The target is a hemerythrin-like domain-containing protein from Bacteroidota, possibly a single domain of it.

Target sequence: MSTTTEKRVHINDLHSDHMIWLNTLAFCKEEIGIFEKRMGEIAQRNTHQEVMAELEHFQNQYIRQREVIDELRHDLKQHENGLAKEAKEHPIAVDHRLFHDHSGQRDAMQTFEKLYRELKDEFMAWLAKRM

Starting nanobody, numbered sequentially: QVQLVESGGGLVQPGGSLRLSCVASGFTNSYYFMNWFRQAPGKEREFVAGVLVSVDITYYADSVKGRFTVSRDDAKNTVYLQMNSLKPEDTGVYYCKRRLRRSGGDLWGQGTQVTVSS

Structure prediction before any mutation:
Amino acid sequence: MSTTTEKRVHINDLHSDHMIWLNTLAFCKEEIGIFEKRMGEIAQRNTHQEVMAELEHFQNQYIRQREVIDELRHDLKQHENGLAKEAKEHPIAVDHRLFHDHSGQRDAMQTFEKLYRELKDEFMAWLAKRM
Amino acid sequence: QVQLVESGGGLVQPGGSLRLSCVASGFTNSYYFMNWFRQAPGKEREFVAGVLVSVDITYYADSVKGRFTVSRDDAKNTVYLQMNSLKPEDTGVYYCKRRLRRSGGDLWGQGTQVTVSS
Repeated sequence: MSTTTEKRVHINDLHSDHMIWLNTLAFCKEEIGIFEKRMGEIAQRNTHQEVMAELEHFQNQYIRQREVIDELRHDLKQHENGLAKEAKEHPIAVDHRLFHDHSGQRDAMQTFEKLYRELKDEFMAWLAKRM
Repeated sequence: QVQLVESGGGLVQPGGSLRLSCVASGFTNSYYFMNWFRQAPGKEREFVAGVLVSVDITYYADSVKGRFTVSRDDAKNTVYLQMNSLKPEDTGVYYCKRRLRRSGGDLWGQGTQVTVSS
């Protein structure tokens, strides 16, 4: 088993993670669009000041999530370009920084997924009360 | 810097029409509520109409439903309020408002005066 073969298998694992995470982020972005549509439907039925303030609160939270999604996607695409360059230019050894950056991206993705799920849970509970 | 500027107010007779404009500048995304409020002298600001821009859904206070219409020109970064069948009760200063994305606070325009009287 050559070092080059092991490096390509390892890089493929990182690439696979990137694809999974990019798909997750794309799905979350689509979900936010659906939730915004739901918020608009509620606004059409009820424009009481308290309801409108709650809708604006959730929209602000989802705007923040869209920004986090865009930042994570940018970072993942930049790291993916680095993996492609590393696989071509350094067939024997992988730059330790690429693995360190990947671990940081995993942590960021896990944090995003946790916070996004918490926001969705809060929002869905709120919807149940306002519908 | 981010800014909202209203225009198009004026004096009209009951039954008349006006179109208000809210020009937004300095914003980089379209996923927001843009809301119109109005304030009569001695009263609190009240919601009038709005749009959730990302999905293009408009909504209205009961007092204006069927008379007012919100529309957009995204190329000009502008939201309009078409006000038809105006009544003296519609008199007031009209503001557009948007929630700021970073702070969660609100950005208000300076307001435009609408006066409906015979």

All structures and effects on binding described here are computed, and none has been tested experimentally.

## Y31F/Y59D

The binder's Y31, in CDR1, packs on target R66 and hydrogen-bonds through its backbone to target Q59. Its Y59, in CDR2, lies against target A43, Q44 and M52. Swapping both pushes predicted binding downward. No reliable pose emerges, though aspartate plausibly suits the partly nonpolar patch around M52 poorly.

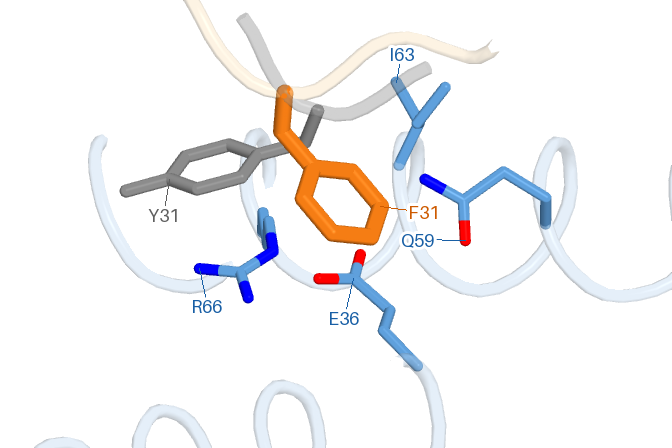
Y31F laid onto the earlier pose near target Q59, I63 and R66, with the old side chain gray, the new orange and target residues blue. Each close-up shows one of several predicted models, with close polar atoms joined by dashes; the text follows the consensus of the predictions, so the two can differ.

## S54R

In CDR2, S54 hydrogen-bonds to target E36. The S54R variant is predicted to be a weaker binder than the starting design, and its placement is uncertain. Although arginine could pair with E36, it may be too long here and bring positive charge too near target R66.

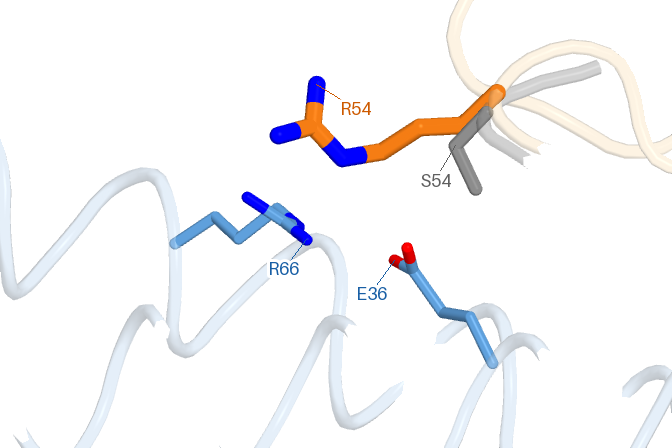
S54R with target E36 and R66.

## Y31Q/I57S

These swaps replace the tyrosine resting on target R66 and a CDR2 isoleucine that packs on target K37, G40 and Q44. For predicted binding, the pair is detrimental. The model gives no dependable pose, but both swaps remove nonpolar surface, which may explain the decline.

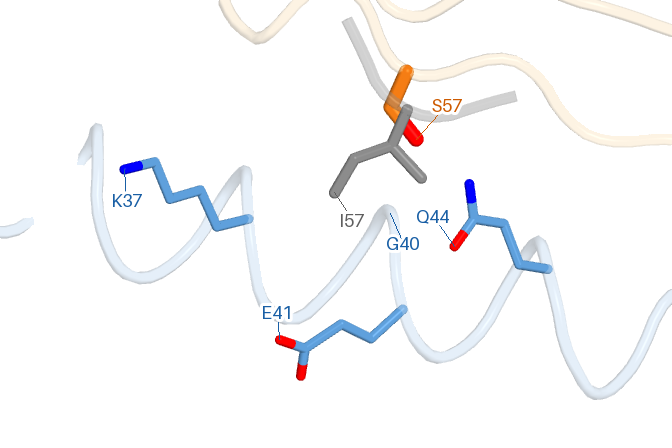
I57S with target K37, G40, E41 and Q44.

## Y31T/V55Y

Y31 loses its ring beside target R66, while V55, which packs on target E36 and K37 from CDR2, gains one. Together the swaps lower predicted binding. Without a trustworthy pose, lost packing at one site cannot be distinguished from crowding at the other.

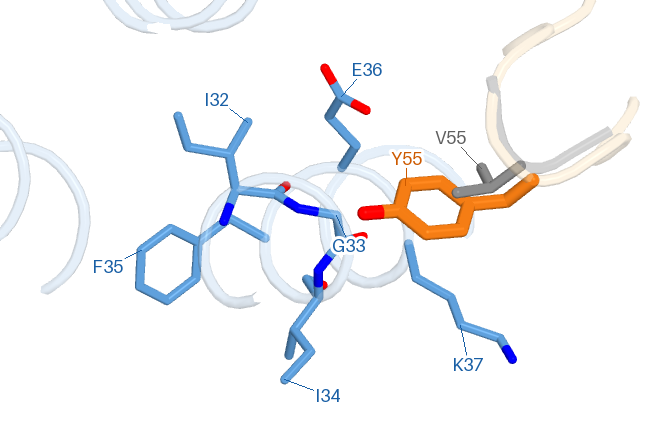
V55Y laid onto the earlier pose near target G33, E36 and K37.

## V55D/R102Q

V55 sits against target E36 and K37, whereas R102, in CDR3, has no lasting target contact. The variant is expected to bind more weakly than the starting design. Its pose is unresolved, although placing aspartate beside the acidic E36 is a plausible cost.

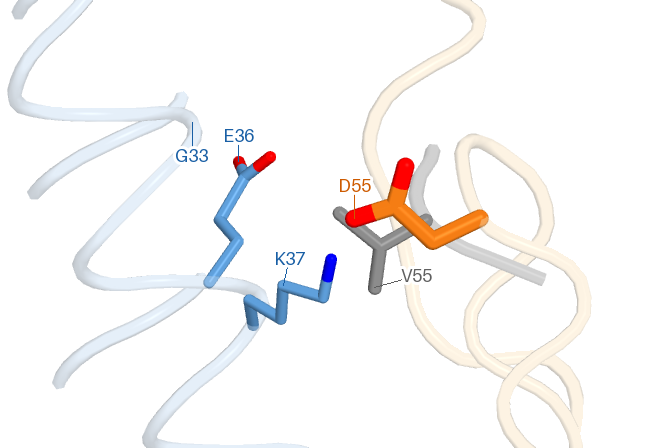
V55D laid onto the earlier pose near target G33, E36 and K37.

## R99N

R99, in CDR3, packs on target E56 and N60 and forms a salt bridge with E56. In the prediction, R99N is strongly beneficial, and it becomes the best design so far.

The asparagine hydrogen-bonds to target N60. Elsewhere, binder Y31 gains hydrogen bonds to target K29 and D70, while binder V55, I57 and R101 lose some packing. The shorter side chain may let the nanobody settle so that Y31 engages more fully. The lost salt bridge may be dispensable because binder K97 already pairs with E56.

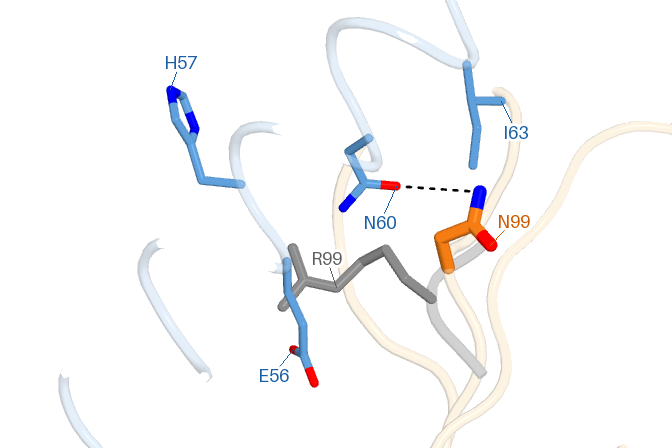
R99N with target E56, H57, N60 and I63.

## T58R

T58, in CDR2, hydrogen-bonds to target Q44 through its backbone. T58R moves computed binding downward from the R99N design. The backbone bond survives and neighboring binder residues regain packing, but binder Y31 loses target I63 and D70. The cost seems indirect, and the contacts do not show how it arises.

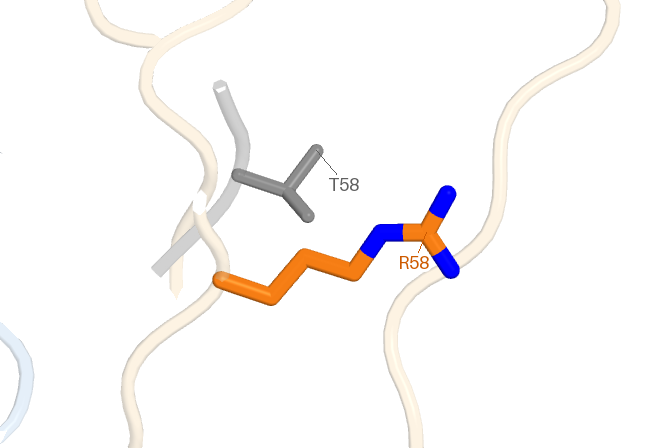
T58R, with no target residue close enough to be drawn.

## L52I/L100M

L52, in CDR2, packs on target E36 and Q59, while L100, in CDR3, makes no consistent contact. Built from the R99N design, this variant is predicted to be the stronger binder, and both swaps are carried forward.

I52 keeps target E36 and exchanges Q59 for the nonpolar M39. Binder V55 recovers target K37, and binder Y59 reaches target L55. Since M100 stays off the target, a closer CDR2 fit is the likelier explanation, though neither swap is tried alone.

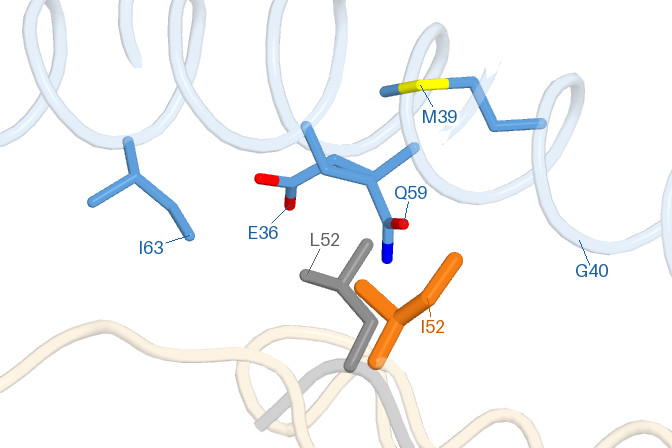
L52I with target E36, M39, G40 and Q59.

## I52P/I57V

These two CDR2 isoleucines cover target E36 and M39, and K37 and G40, respectively. Replacing them is highly detrimental to modeled binding. P52 only grazes E36, V57 keeps K37 alone, and binder F33 loses target E56 and N60. Both smaller side chains probably leave gaps that new packing elsewhere cannot offset, and proline may also distort the loop.

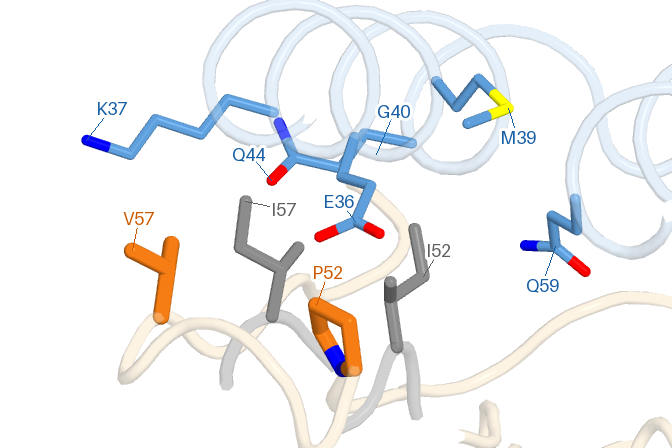
I52P/I57V with target E36, K37, M39 and G40.

## N35R/I52A

N35, in CDR1, hydrogen-bonds to target E56, and I52 packs on target E36 and M39. The swaps drive predicted binding sharply downward. R35 forms a salt bridge with E56 and hydrogen-bonds to target Q59 and the M52 backbone, but A52 hardly reaches the target. Either the new polar bonds cannot repay the lost packing, or arginine itself fits poorly.

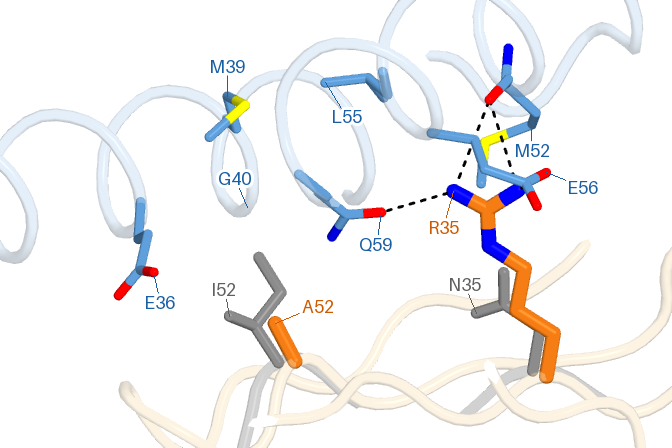
N35R/I52A with target E36, M39, M52, E56 and Q59.

## F33L/V55F

F33, in CDR1, lies across target E56, Q59, N60 and I63, and V55 rests on target G33, E36 and K37. The variant is modeled as a much weaker binder than the best design so far. It docks differently, with L33 on target D95 and F55 among target I11, H15 and L83. The original site may need a broad ring at binder position 33, a compact residue at 55, or both.

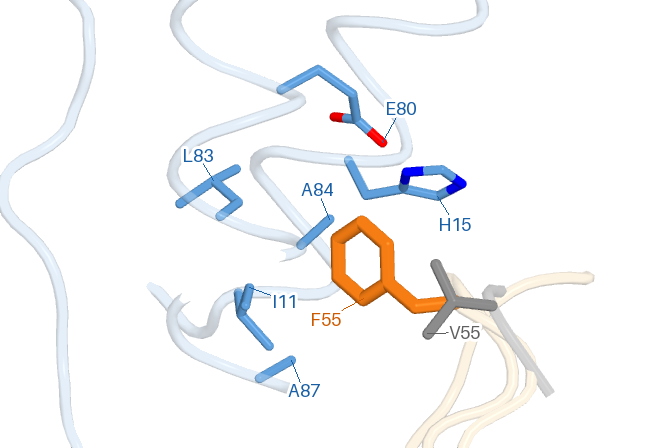
V55F, with the old binder laid onto the new pose, near target I11, H15, E80 and L83.

## S54K/V55Y

S54 hydrogen-bonds to target E36, and its neighbor V55 packs on target G33, E36 and K37. Changing both is predicted to be very unfavorable. Y55 hydrogen-bonds to E36 and the G33 backbone, but K54 approaches the like-charged target R66, and binder Y31 loses its bonds to target K29 and D70. Repulsion and added bulk may together unseat CDR1.

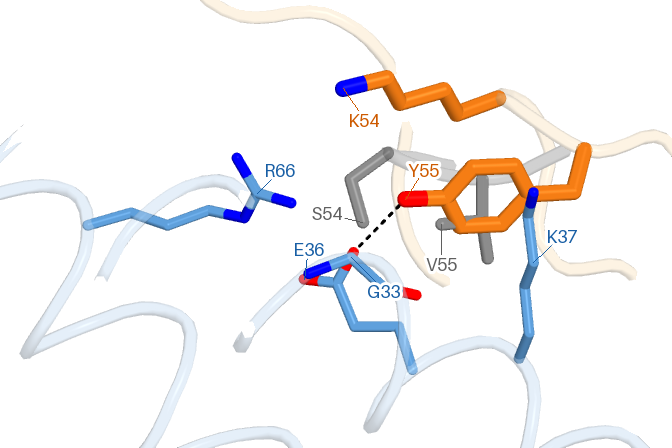
S54K/V55Y with target G33, E36, K37 and R66.

## Y32R/S54P

Y32, in CDR1, only brushes target I63, while S54 bonds to target E36. The pair sends expected binding far downward and leaves no credible pose. Proline cannot donate serine's hydrogen bond and constrains the backbone, although R32 may contribute too.

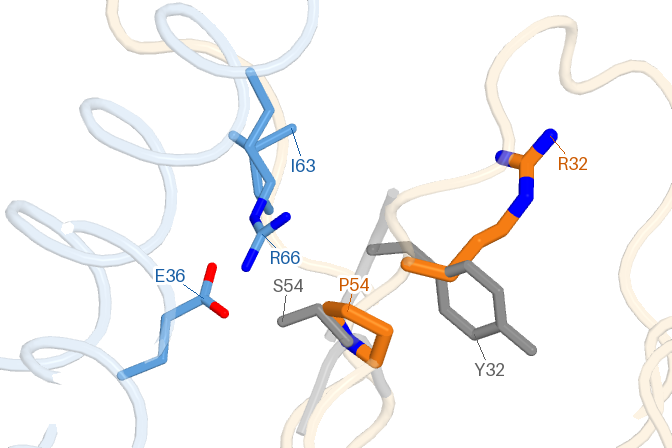
Y32R/S54P with target E36, I63 and R66.

## Y31D/Y32I

Y31 now hydrogen-bonds to target K29 and D70 and packs on I63, R66 and D70, while Y32 scarcely meets target I63. This variant is predicted to bind more weakly than the best design so far. I32 packs on I63, but D31 holds no stable contact, and binder F33 and N35 lose target E56. Aspartate probably lacks the reach and surface to replace tyrosine.

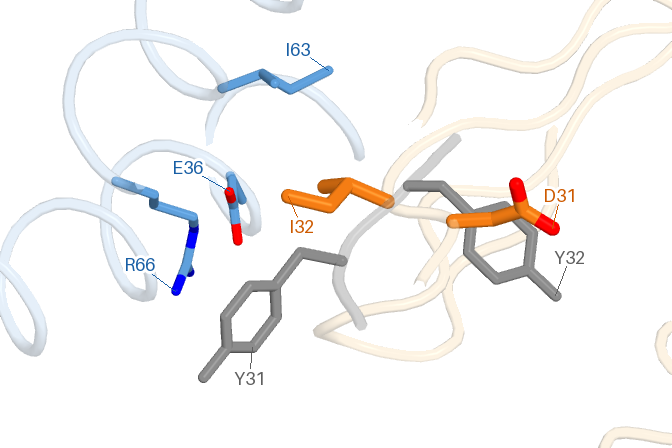
Y31D/Y32I, with the old binder laid onto the new pose, near target E36, I63 and R66.

## Y31K/Y32I

The same tyrosines change, one spanning target K29 to D70 and the other at the edge of target I63. For computed binding, these swaps are severely detrimental. K31 sits near the positive target R66, I32 makes no lasting contact, and binder F33 and N35 again lose target E56. The preceding variant shares Y32I, so the steeper decline points to lysine, probably adding repulsion to the loss of the ring.

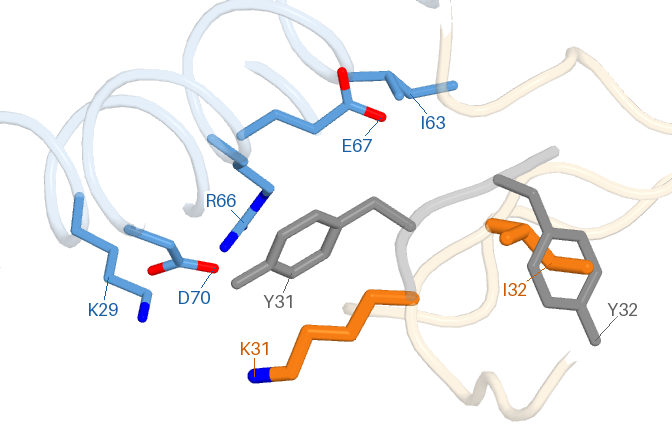
Y31K/Y32I with target K29, I63, R66, E67 and D70.

## S54R/N99R

S54 bonds to target E36, and N99 now only skims target N60 and I63. Arginine at both positions pushes predicted binding steeply downward. R54 presses against target R66, while R99 bonds to N60 without recovering its salt bridge to target E56. Binder Y31 also loses target K29. Both swaps probably contribute, since arginine fared worse at each position in earlier single comparisons.

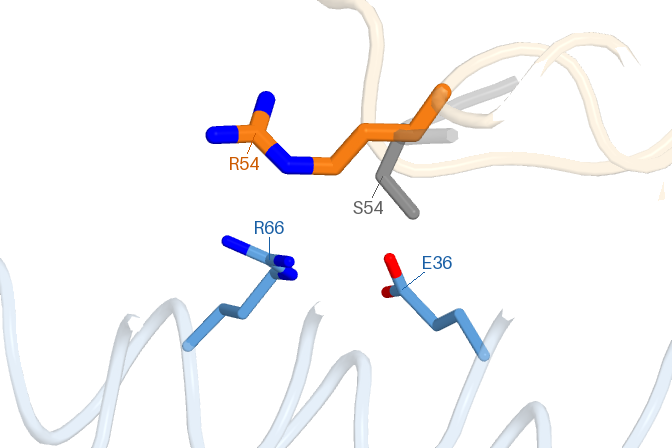
S54R with target E36 and R66.

## S54R/K97D

S54 hydrogen-bonds to target E36, and K97, in CDR3, forms a salt bridge with target E56. The variant is computed to be far weaker than the best design so far. The pose shifts, D97 loses contact, and binder Y31 releases target K29 and D70. R54 does pair with E36 but still crowds target R66. That repulsion and the lost bridge to E56 probably outweigh the new pairing.

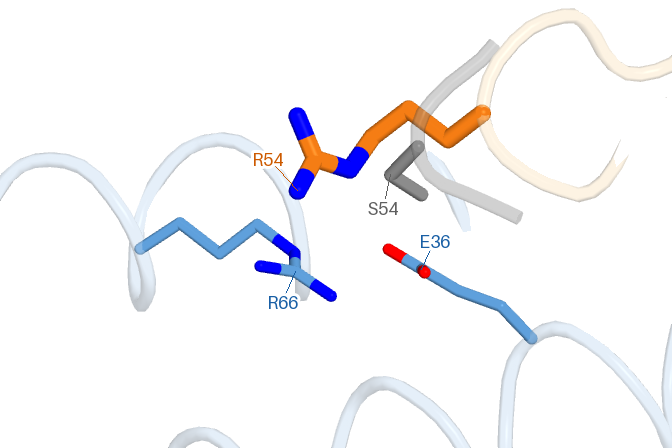
S54R beside target E36 and R66.

## N29S/Y59F

N29, in CDR1, lightly touches target E67, and Y59 packs on target A43, Q44, M52 and L55. For predicted binding, the pair is beneficial, and both swaps are kept.

S29 hydrogen-bonds to E67, and binder Y31 gains packing on the same residue. F59 retains all of tyrosine's partners, suggesting that this patch needs the ring but not the hydroxyl. The gain cannot be assigned to either swap alone.

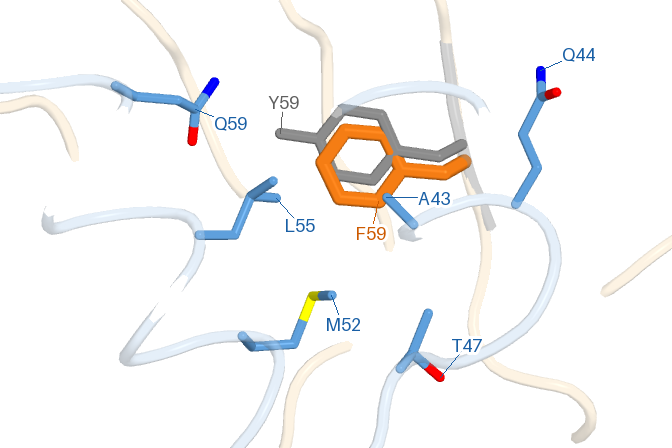
Y59F with target A43, Q44, M52 and L55.

## The final design and what the target favors

The best design overall carries N29S/L52I/Y59F/R99N/L100M. It is predicted to bind far better than the starting nanobody, with a confidently modeled interface.

Final sequence: QVQLVESGGGLVQPGGSLRLSCVASGFTSSYYFMNWFRQAPGKEREFVAGVIVSVDITFYADSVKGRFTVSRDDAKNTVYLQMNSLKPEDTGVYYCKRNMRRSGGDLWGQGTQVTVSS

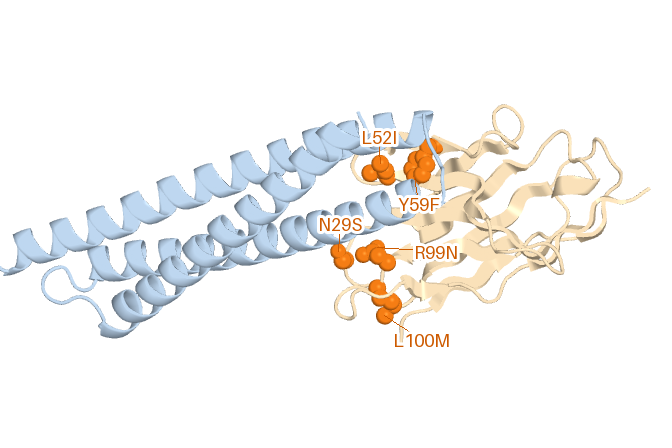
The final complex, with the target pale blue, the binder pale orange and side chains that differ from the start as orange spheres.

The predictions favor aromatic rings at three binder positions along a largely helical target surface. Y31 packs around target I63 and R66 while bonding to K29 and D70, F33 covers target E56, Q59 and N60, and F59 lies on the patch around target M52 and L55. Between them, CDR2 does best with branched nonpolar residues: I52 against target E36 and M39, and V55 and I57 along target G33 to G40. Most of these preferences are inferred from paired swaps.

Among polar contacts, the models favor small, neutral side chains, with binder S29 at target E67, S54 at target E36 and N35 at target E56, which also pairs with binder K97. The clearest single gain comes from asparagine in place of arginine at binder position 99, even though it ends with little direct contact.

The predictions argue against positive charge at binder positions 31 and 54, near target R66, against arginine at 58 or 99, and against shrinking 52 and 57 or enlarging 55. New salt bridges and hydrogen bonds do not rescue variants that give up packing or loosen the hold of binder Y31.